Client: The target is the YbjN domain-containing protein from the Asgard group, possibly one domain of it.
Target sequence: MMMRWKTDHFDDLKIKIALNKDGSWTYIVAPFTNFYQVEETKRMKLAYEMLKESWKANGVKFAIDDDDDIIVIAETNDTELTADEVKTLVSHVVHACDTLWGIYPE
The starting binder is a nanobody, numbered sequentially along its chain: QVQLQESGGGLVQPGGSLRLSCAASGSIDDILFGGWYRQTPGNQRELVATIAYDGNEYYADSLKGRFTISRENAENTVYLQMNSLKPEDTAIYYCKYGVIDSSGELLPYWGQGTQVTVSS

This is the structural model for those sequences.
């Protein structure tokens, strides 16, 4: 399932819900741009601020995935997710997307 | 088809208080996210406070302790209680909602903004 989220700094961000191989983990992911599209001199500060903000966030983290894309991700191993639990995870992902917008250079 | 109506702005002396309200109406399946942002001339909008679907609250570090976000039991109105106001809090305050519409899309909606002026 895909949901769209739009911020002032990015065109429409898409929020994806995905499962791992055996369905035991659910991921709610908002992908951003590639980390290497960030100006080289600003990469260390961005990465540092992503780690600091991950500490503050509830149930969500900022990461760089295997394709080097900057992402916001929430994950759970609850195999009986309710609609309210999904809405909660999505709302935390959306907040973190707005936080990322604020720390993203330019 | 979602409309946000902000109220509660105005002129206040330093140390005073204001309560902003943001009521949402229209074709709403659910509201997942509510927040307040502010903007001064020549600057980008900045996050003030947000409230998540489970009621979890987030605040910008510079505003910690002076502002409180809350949500009405009807779930269509978000409030910002602003105490101990300072001249640097002068800005246009915007509410933002993340709304699931009838097609299942999660979309942001912005209010038109309400002016808060803290004058010494």
């Amino acid at each position: 399932m895909m949901m769209r989220w739009k911020t002032d700094h990015f065109d429409d961000l898409k929020i994806k819900i995905a499962l791992n191989k055996d369905g035991s983990w659910t991921y709610i992911v908002a992908p951003f741009t590639n980390f290497y599209q960030v100006e080289e001199t600003k990469r260390m500060k961005l990465a540092y601020e992503m780690l600091k903000e991950s500490w503050k966030a509830n149930g969500v983290k900022f990461a760089i995935d295997d394709d080097d894309d900057i992402i916001v991700i929430a994950e759970t191993n609850d195999t009986e997710l309710t609609a309210d639990e999904v809405k909660t995870l999505v709302s935390h992902v959306v907040h973190a997307c707005d936080t990322l917008w604020g720390i993203y250079p330019e | 088809q979602v409309q946000l109506q902000e109220s509660g702005g105005g002129l206040v002396q330093p140390g005073g208080s204001l309560r902003l309200s943001c009521a949402a109406s229209g074709s709403i399946d659910d509201i997942l996210f509510g927040g307040w942002y502010r903007q001064t001339p020549g600057n980008q909008r900045e996050l003030v406070a947000t409230i998540a679907y489970d009621g979890n609250e987030y605040y910008a570090d510079s505003l910690k302790g002076r502002f409180t976000i809350s949500r009405e039991n009807a779930e269509n109105t978000v409030y910002l209680q602003m105490n101990s106001l300072k001249p640097e809090d002068t800005a246009i305050y915007y509410c933002k909602y993340g709304v699931i519409d009838s097609s299942g899309e999660l979309l942001p909606y912005w209010g038109q903004g309400t002016q808060v002026t803290v004058s010494s």
Its structures, and every change in binding discussed here, are a computational model's predictions, not observations.

Client: Y53 is in CDR2 and E105 in CDR3. Is binding better after Y53R/E105D, or not?

Consultant: Not. It's predicted to be far worse. In the parent, Y53 packs on the target's D84, K87 and T88, and hydrogen-bonds to D84 and, through its backbone, to S91. E105 forms a salt bridge with the target's R4. The mutant has no reliably modelled placement, so its new contacts are unknown. Losing the tyrosine's aromatic ring probably hurts, but E105D, which keeps the charge on a shorter side chain, isn't tested alone.

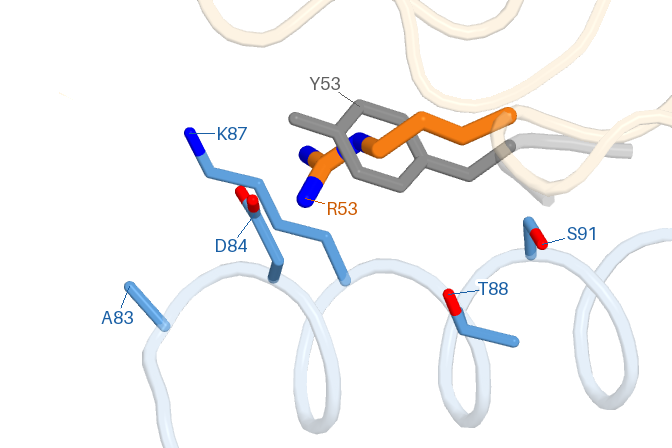
Y53R laid onto the earlier design's pose, near target residues D84, K87, T88 and S91; old side chain gray, new one orange, target residues blue. The close-ups each come from a single predicted structure, whose polar contacts are dashed; the text counts only contacts that most of the models share.

Client: Further along CDR3, would L106I/P108D disrupt binding to the target?

Consultant: Yes, the model expects weaker binding. The parent's L106 packs on the target's M3 and W5, and P108 on W5 and K6. With both substitutions the model can't settle the interface. Swapping proline for a charged aspartate is the more drastic change and may be the costly one, though the pair doesn't show which matters. The parent stays as it is.

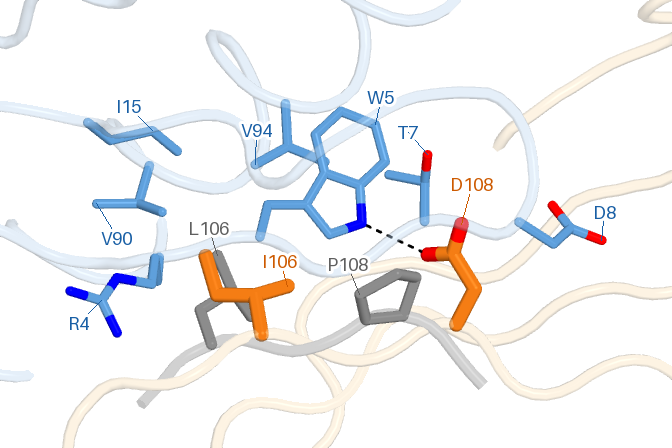
L106I/P108D beside target residues R4, W5, T7 and I15.

Client: Is T50L/P108V an upgrade over the parent for binding? T50 is in CDR2.

Consultant: No, it's a predicted downgrade. T50 hydrogen-bonds to the target's H95 and packs on it; L50 makes only marginal contact with H95 and D98. V108 leaves W5 and K6 for F10. Elsewhere, F33 loses H95 and K96 loses its packing on W5. Leucine's side chain can't hydrogen-bond, which plausibly contributes, but the two effects aren't separated.

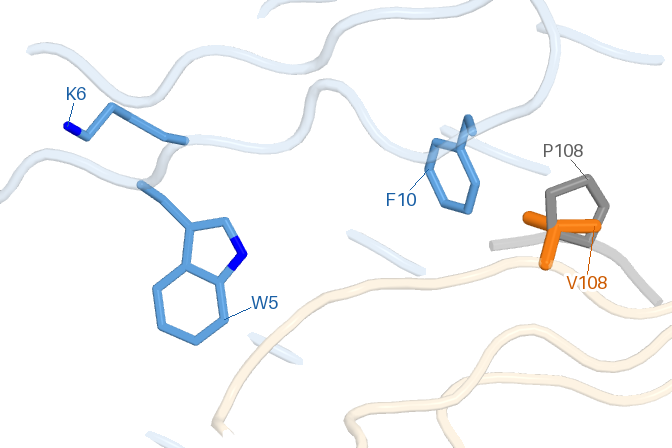
P108V near target residues W5, K6 and F10.

Client: Does F33L/I100V weaken binding? That's one substitution in CDR1 and one in CDR3.

Consultant: No, predicted binding looks unaffected. L33 still packs on the target's V94 and H95, as F33 does. I100 only grazes K87, and V100 has no steady contact at all. Leucine is also greasy, so it can probably stand in for phenylalanine here. With no gain, the parent is kept.

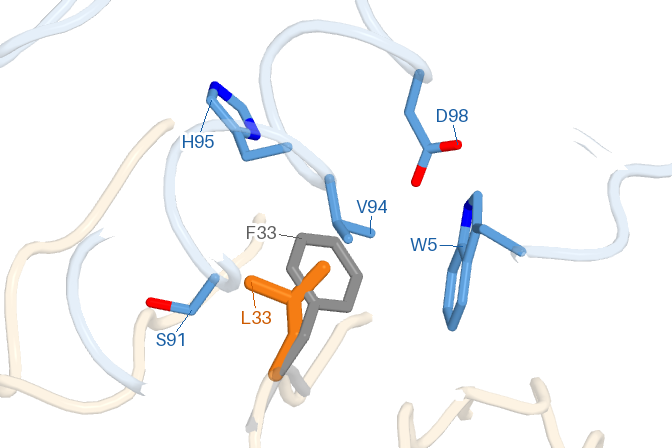
F33L near target residues V94, H95 and D98.

Client: Imagine a version of this binder that differs from the parent only by Y97T/E105R, both in CDR3. How would its affinity for the target compare?

Consultant: Much lower predicted affinity than the parent. Y97 has only a marginal contact with the target's W5, while E105 holds the salt bridge with R4. No dependable pose emerges for the mutant. E105R sets a positive charge where the parent pairs a negative one with R4, so repulsion is a likely factor, though Y97T may add to the damage.

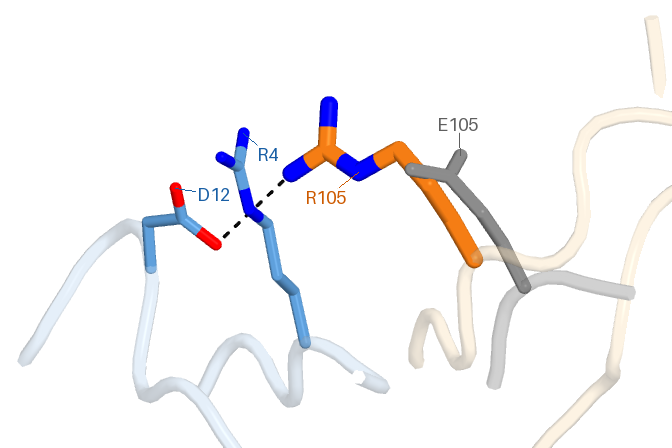
E105R near target residues R4 and D12.

Client: Relative to the parent, is the D30S/N56R variant a tighter or a looser binder of the target? D30 is in CDR1, N56 in CDR2.

Consultant: Looser, by prediction. D30's salt bridge with the target's K87 gives way to a hydrogen bond and packing from S30. R56 packs on N58 instead of H92, and T50 and A52 lose their packing on H95 and H92. Giving up the charge pair with K87 may explain part of this; N56R's share is unresolved.

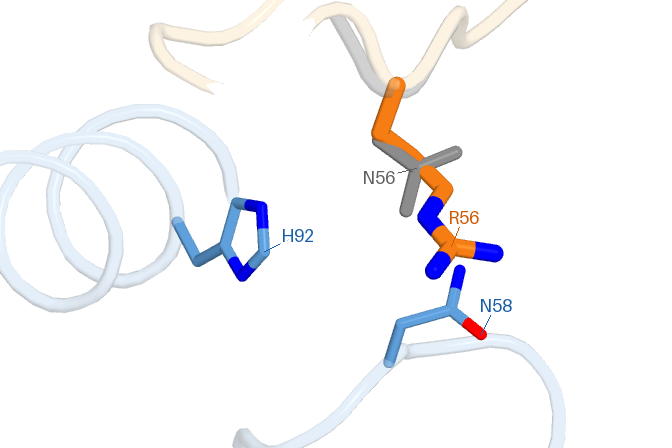
N56R near target residues N58 and H92.

Client: Keeping D30 this time, is binding better after F33P/N56R, or not?

Consultant: Not. It's far worse in the model. The parent's F33 packs on the target's V94 and H95, and N56 on H92, but the mutant's interface can't be placed with confidence. Proline is smaller than phenylalanine and has no aromatic ring, so it may fill the spot by V94 poorly. N56R comes along again, so the blame can't be assigned.

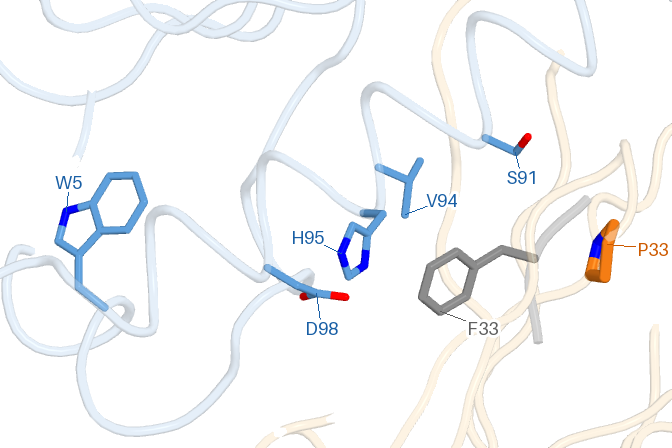
F33P near target residues V94, H95 and D98.

Client: Would F33R/Y53D disrupt binding to the target?

Consultant: Yes, severely, according to the prediction. F33 packs on V94 and H95, and Y53 engages D84, K87, T88 and S91. The mutant yields no trustworthy pose. Two charges replace two aromatic rings, and D53 would sit near the target's own acidic D84, so lost packing and repulsion are both plausible.

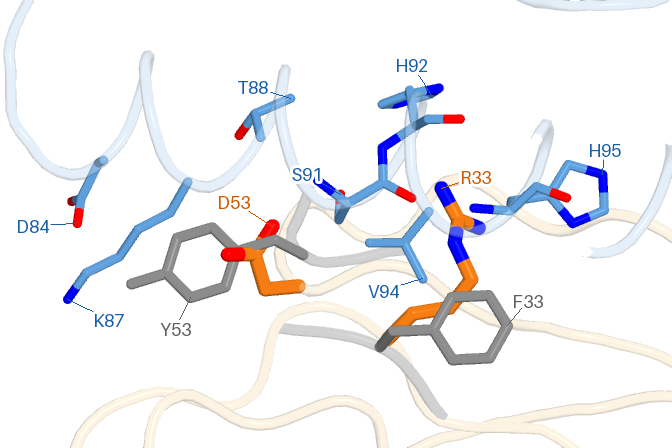
F33R/Y53D laid onto the earlier design's pose, near target residues D84, K87, V94 and H95.

Client: Is F33Y/A52L an upgrade over the parent for binding? A52 is in CDR2.

Consultant: Yes, it's a predicted upgrade. L52 packs on the target's S91, H92 and H95, where A52 reaches only H92. Y33 keeps V94 but gives up H95. Y58 gains a hydrogen bond to N58's backbone and K96 a salt bridge with D8, while Y37's hydrogen bond to D98 and T50's contacts with H95 are lost. Leucine's larger greasy side chain likely helps, but F33Y isn't isolated. Both substitutions carry forward, so the parent now has Y33 and L52.

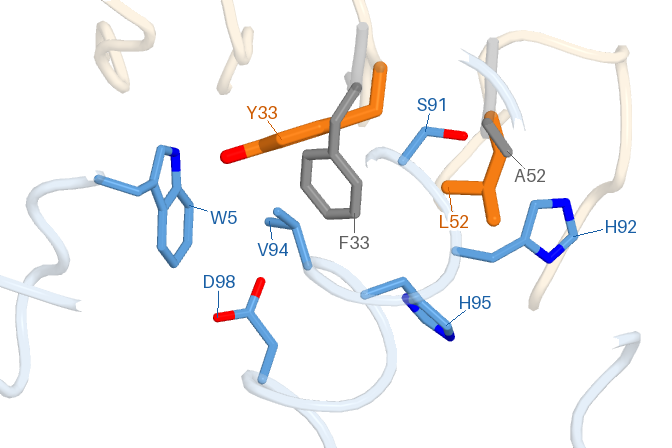
F33Y/A52L near target residues S91, H92, V94 and H95.

Client: From that new parent, does L52G/P108A weaken binding?

Consultant: Yes, it does, by a large predicted margin. L52 covers S91, H92 and H95, and P108 packs on K6. No confident arrangement is found for the mutant. Glycine has no side chain to cover those helix residues, which fits the loss, although P108A also trims a contact.

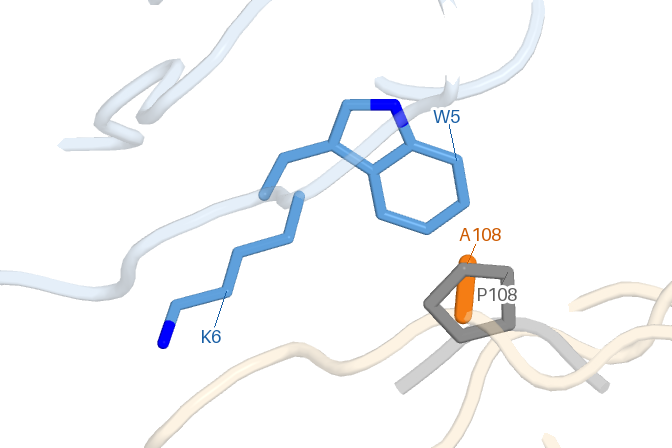
P108A near target residues W5 and K6.

Client: Imagine a version that differs from the current parent only by L106I/P108D, the pair already tried on the starting binder. How would its affinity for the target compare?

Consultant: Higher predicted affinity than the parent, the reverse of the earlier result. I106 still packs on W5 and now pairs backbone to backbone with the target's R4 and K6; G104 does the same with R4. D108 swaps packing on K6 for packing on T7 and a hydrogen bond to W5. Y33 also hydrogen-bonds to W5, and I100 packs on M3. K96 loses D8, as does W110. The added strand-like pairing probably outweighs those losses, but why the pair fails in the first background isn't clear. I106 and D108 join the parent.

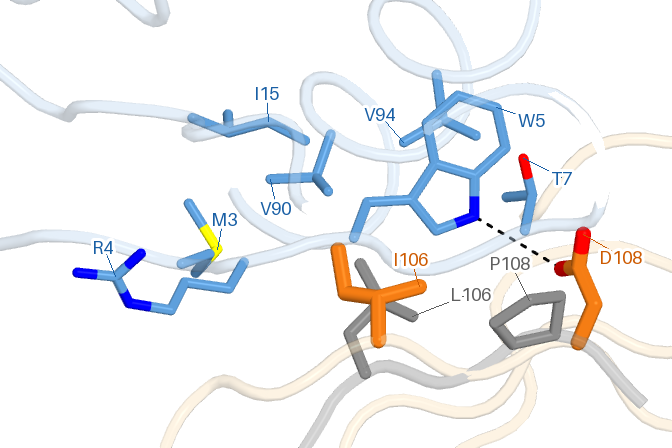
L106I/P108D near target residues M3, R4, W5 and T7.

Client: Relative to this parent, is the T50E/I106Q variant a tighter or a looser binder of the target?

Consultant: Looser, the model predicts. E50 gains a hydrogen bond to H95, where T50 has only a slight contact. Q106 packs on M3 and W5 and keeps its backbone bond with K6, but loses the one with R4, as does G104. L32 and Y33 pick up packing on W5, while I100 drops M3. The weakened backbone pairing is a reasonable suspect, with the two substitutions still entangled.

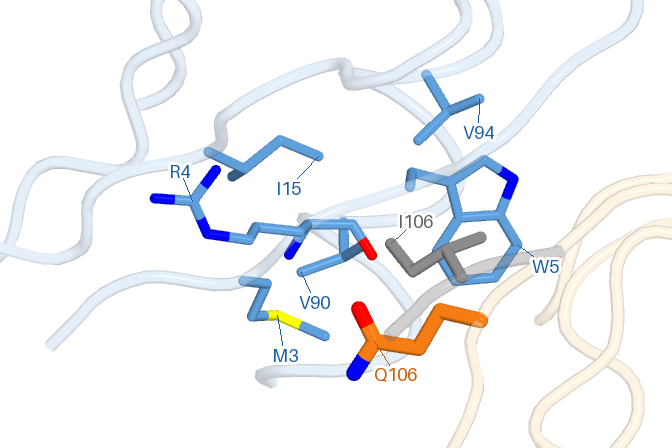
I106Q near target residues M3, R4 and W5.

Client: Is binding better after N56D/I106V, or not?

Consultant: Not. It's predicted to be worse. D56 keeps the hydrogen bond to N58 and packing on H92, and V106 keeps its backbone bonds with R4 and K6 and its packing on W5. G104 loses its backbone bond with R4, while W110 gains D8. Valine is slightly smaller than isoleucine, but these contacts hardly account for the drop.

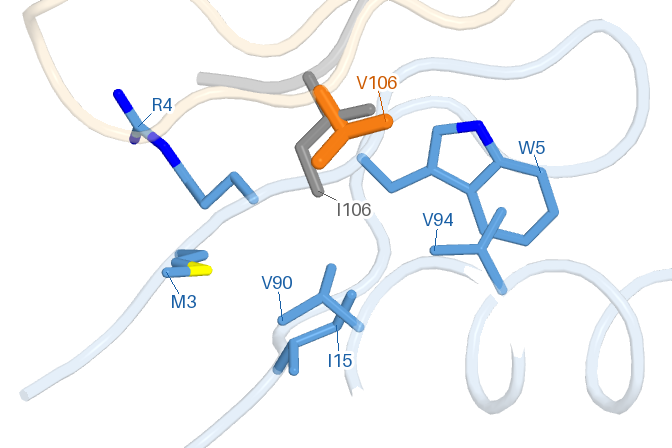
I106V near target residues R4, W5 and I15.

Client: Would D54T/G104V disrupt binding to the target? D54 is in CDR2, G104 in CDR3.

Consultant: Yes, badly, by prediction. D54 packs on T88 and H92 and hydrogen-bonds to H92; G104 pairs through its backbone with R4. The mutant's pose is too uncertain to compare contacts. Valine adds bulk where glycine has none, which might disturb that close pairing, but D54T also removes a charge.

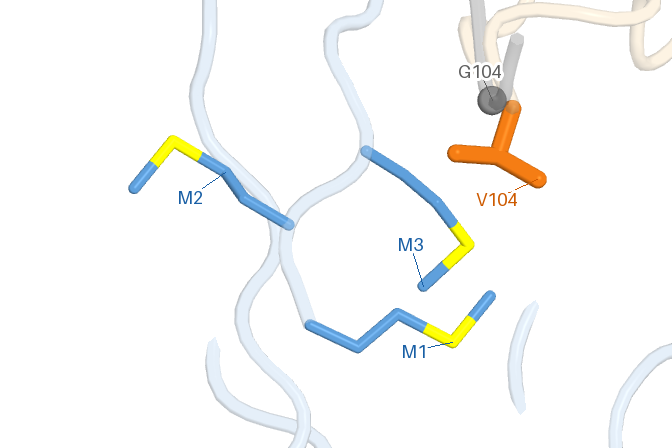
G104V laid onto the earlier design's pose, near target residues M1, M2 and M3.

Client: Is D30S/N56R, now on the improved parent, an upgrade for binding?

Consultant: No, it's a steep predicted downgrade, larger than on the starting binder. D30 has its salt bridge with K87, and N56 hydrogen-bonds to N58 and packs on H92. This time no clear pose survives. Loss of D30's charge again fits, without clearing N56R.

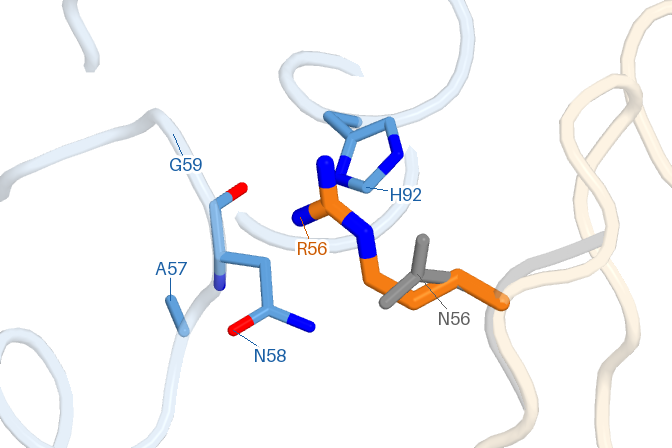
N56R laid onto the earlier design's pose, near target residues N58 and H92.

Client: Does T50V/E105P weaken binding?

Consultant: Yes, it does, in the model. V50 packs on H95 better than T50, and P105 packs on R4, where E105 sits only loosely by R4 and K6. W110 gains D8, but G104's backbone bond with R4 disappears. Removing a negative charge beside two basic residues may also cost something; the pair can't say how much.

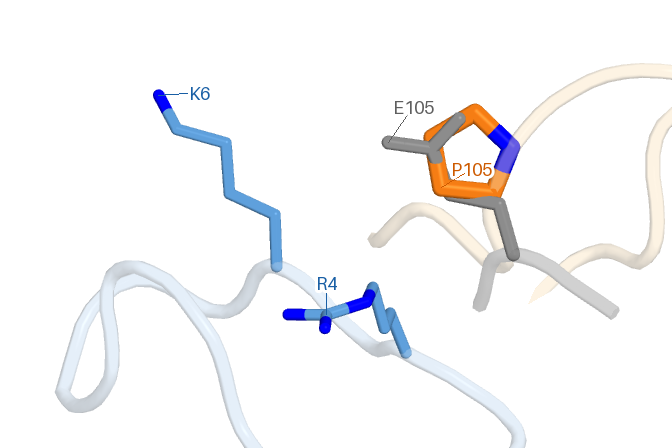
E105P near target residues R4 and K6.

Client: Imagine a version that differs from the parent only by D30N/L107I. How would its affinity for the target compare?

Consultant: Far lower predicted affinity. N30 merely grazes K87, with no salt bridge, and I107 loses L107's packing on K6. The whole pose shifts, costing K96's salt bridge with D98 and D108's packing on T7. Asparagine is neutral, so it can't replace the charge pair, though L107I may share responsibility.

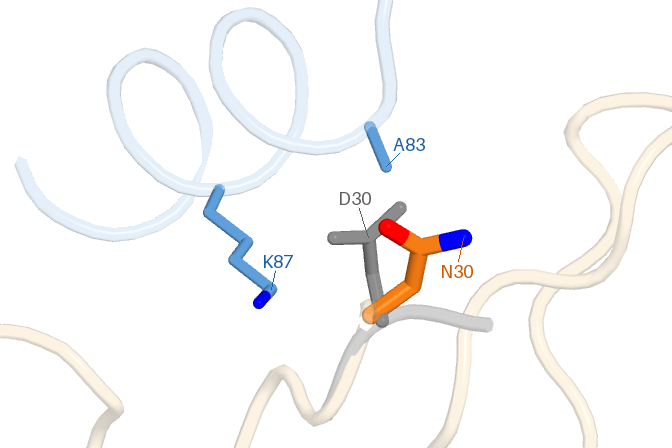
D30N near target residues A83 and K87, with the old binder laid onto the new pose.

Client: Relative to the parent, is the D30S/Y53G variant a tighter or a looser binder of the target?

Consultant: Much looser, by prediction. S30 retains a hydrogen bond and packing on K87, but G53 barely meets S91, abandoning D84, K87 and T88. L32 gains V90 and S91. Y33's hydrogen bond to W5, G104's bond with R4 and D108's packing on T7 all go, and D108 ends up near the like-charged D98. Removing the large tyrosine side chain is a likely contributor alongside the lost D30 charge.

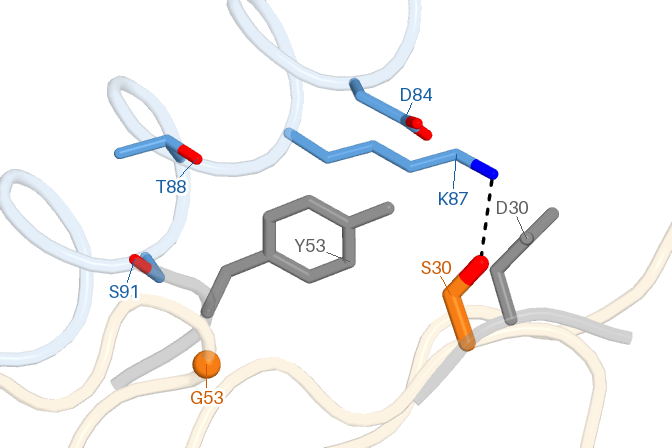
D30S/Y53G near target residues D84, K87, T88 and S91.

Client: Which design stands at the end?

Consultant: The parent with F33Y/A52L/L106I/P108D, predicted to bind far better than the starting nanobody.
Final sequence: QVQLQESGGGLVQPGGSLRLSCAASGSIDDILYGGWYRQTPGNQRELVATILYDGNEYYADSLKGRFTISRENAENTVYLQMNSLKPEDTAIYYCKYGVIDSSGEILDYWGQGTQVTVSS

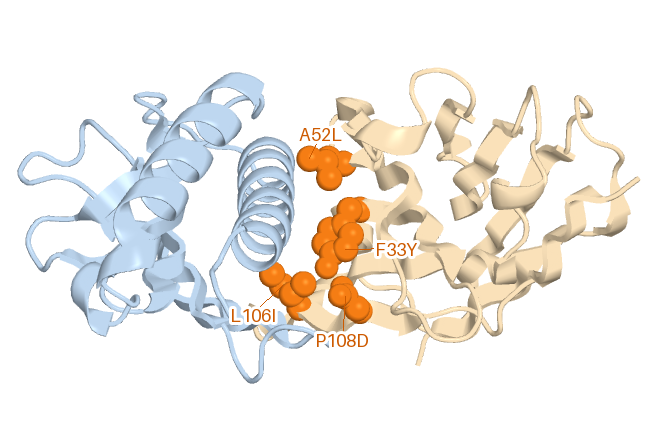
The whole final complex, with the target pale blue, the binder pale orange and the side chains changed from the start as orange spheres.

Client: So what does this target want from a binder?

Consultant: The predictions favor gripping two surfaces at once: the helix running from D84 to D98, and the strand around M3 to K6.

On the helix, keep a negative charge at 30 for K87 and tyrosine at 53; every substitution tried at either comes in a losing pair. Position 52 favors a greasy side chain such as leucine over glycine. Position 33 appears to accept phenylalanine, leucine or tyrosine, while proline and arginine appear only in poor mutants. D54 and N56 are best left alone, and so is T50, where even variants that contact H95 come out worse.

On the strand, position 106 favors isoleucine, with its backbone pairing to R4 and K6, once Y33 and L52 are present. Aspartate at 108 looks useful only in that background. Keep glycine at 104 and glutamate at 105, and avoid a positive charge facing R4. Most substitutions come in pairs, so these are leanings to test singly, not settled rules.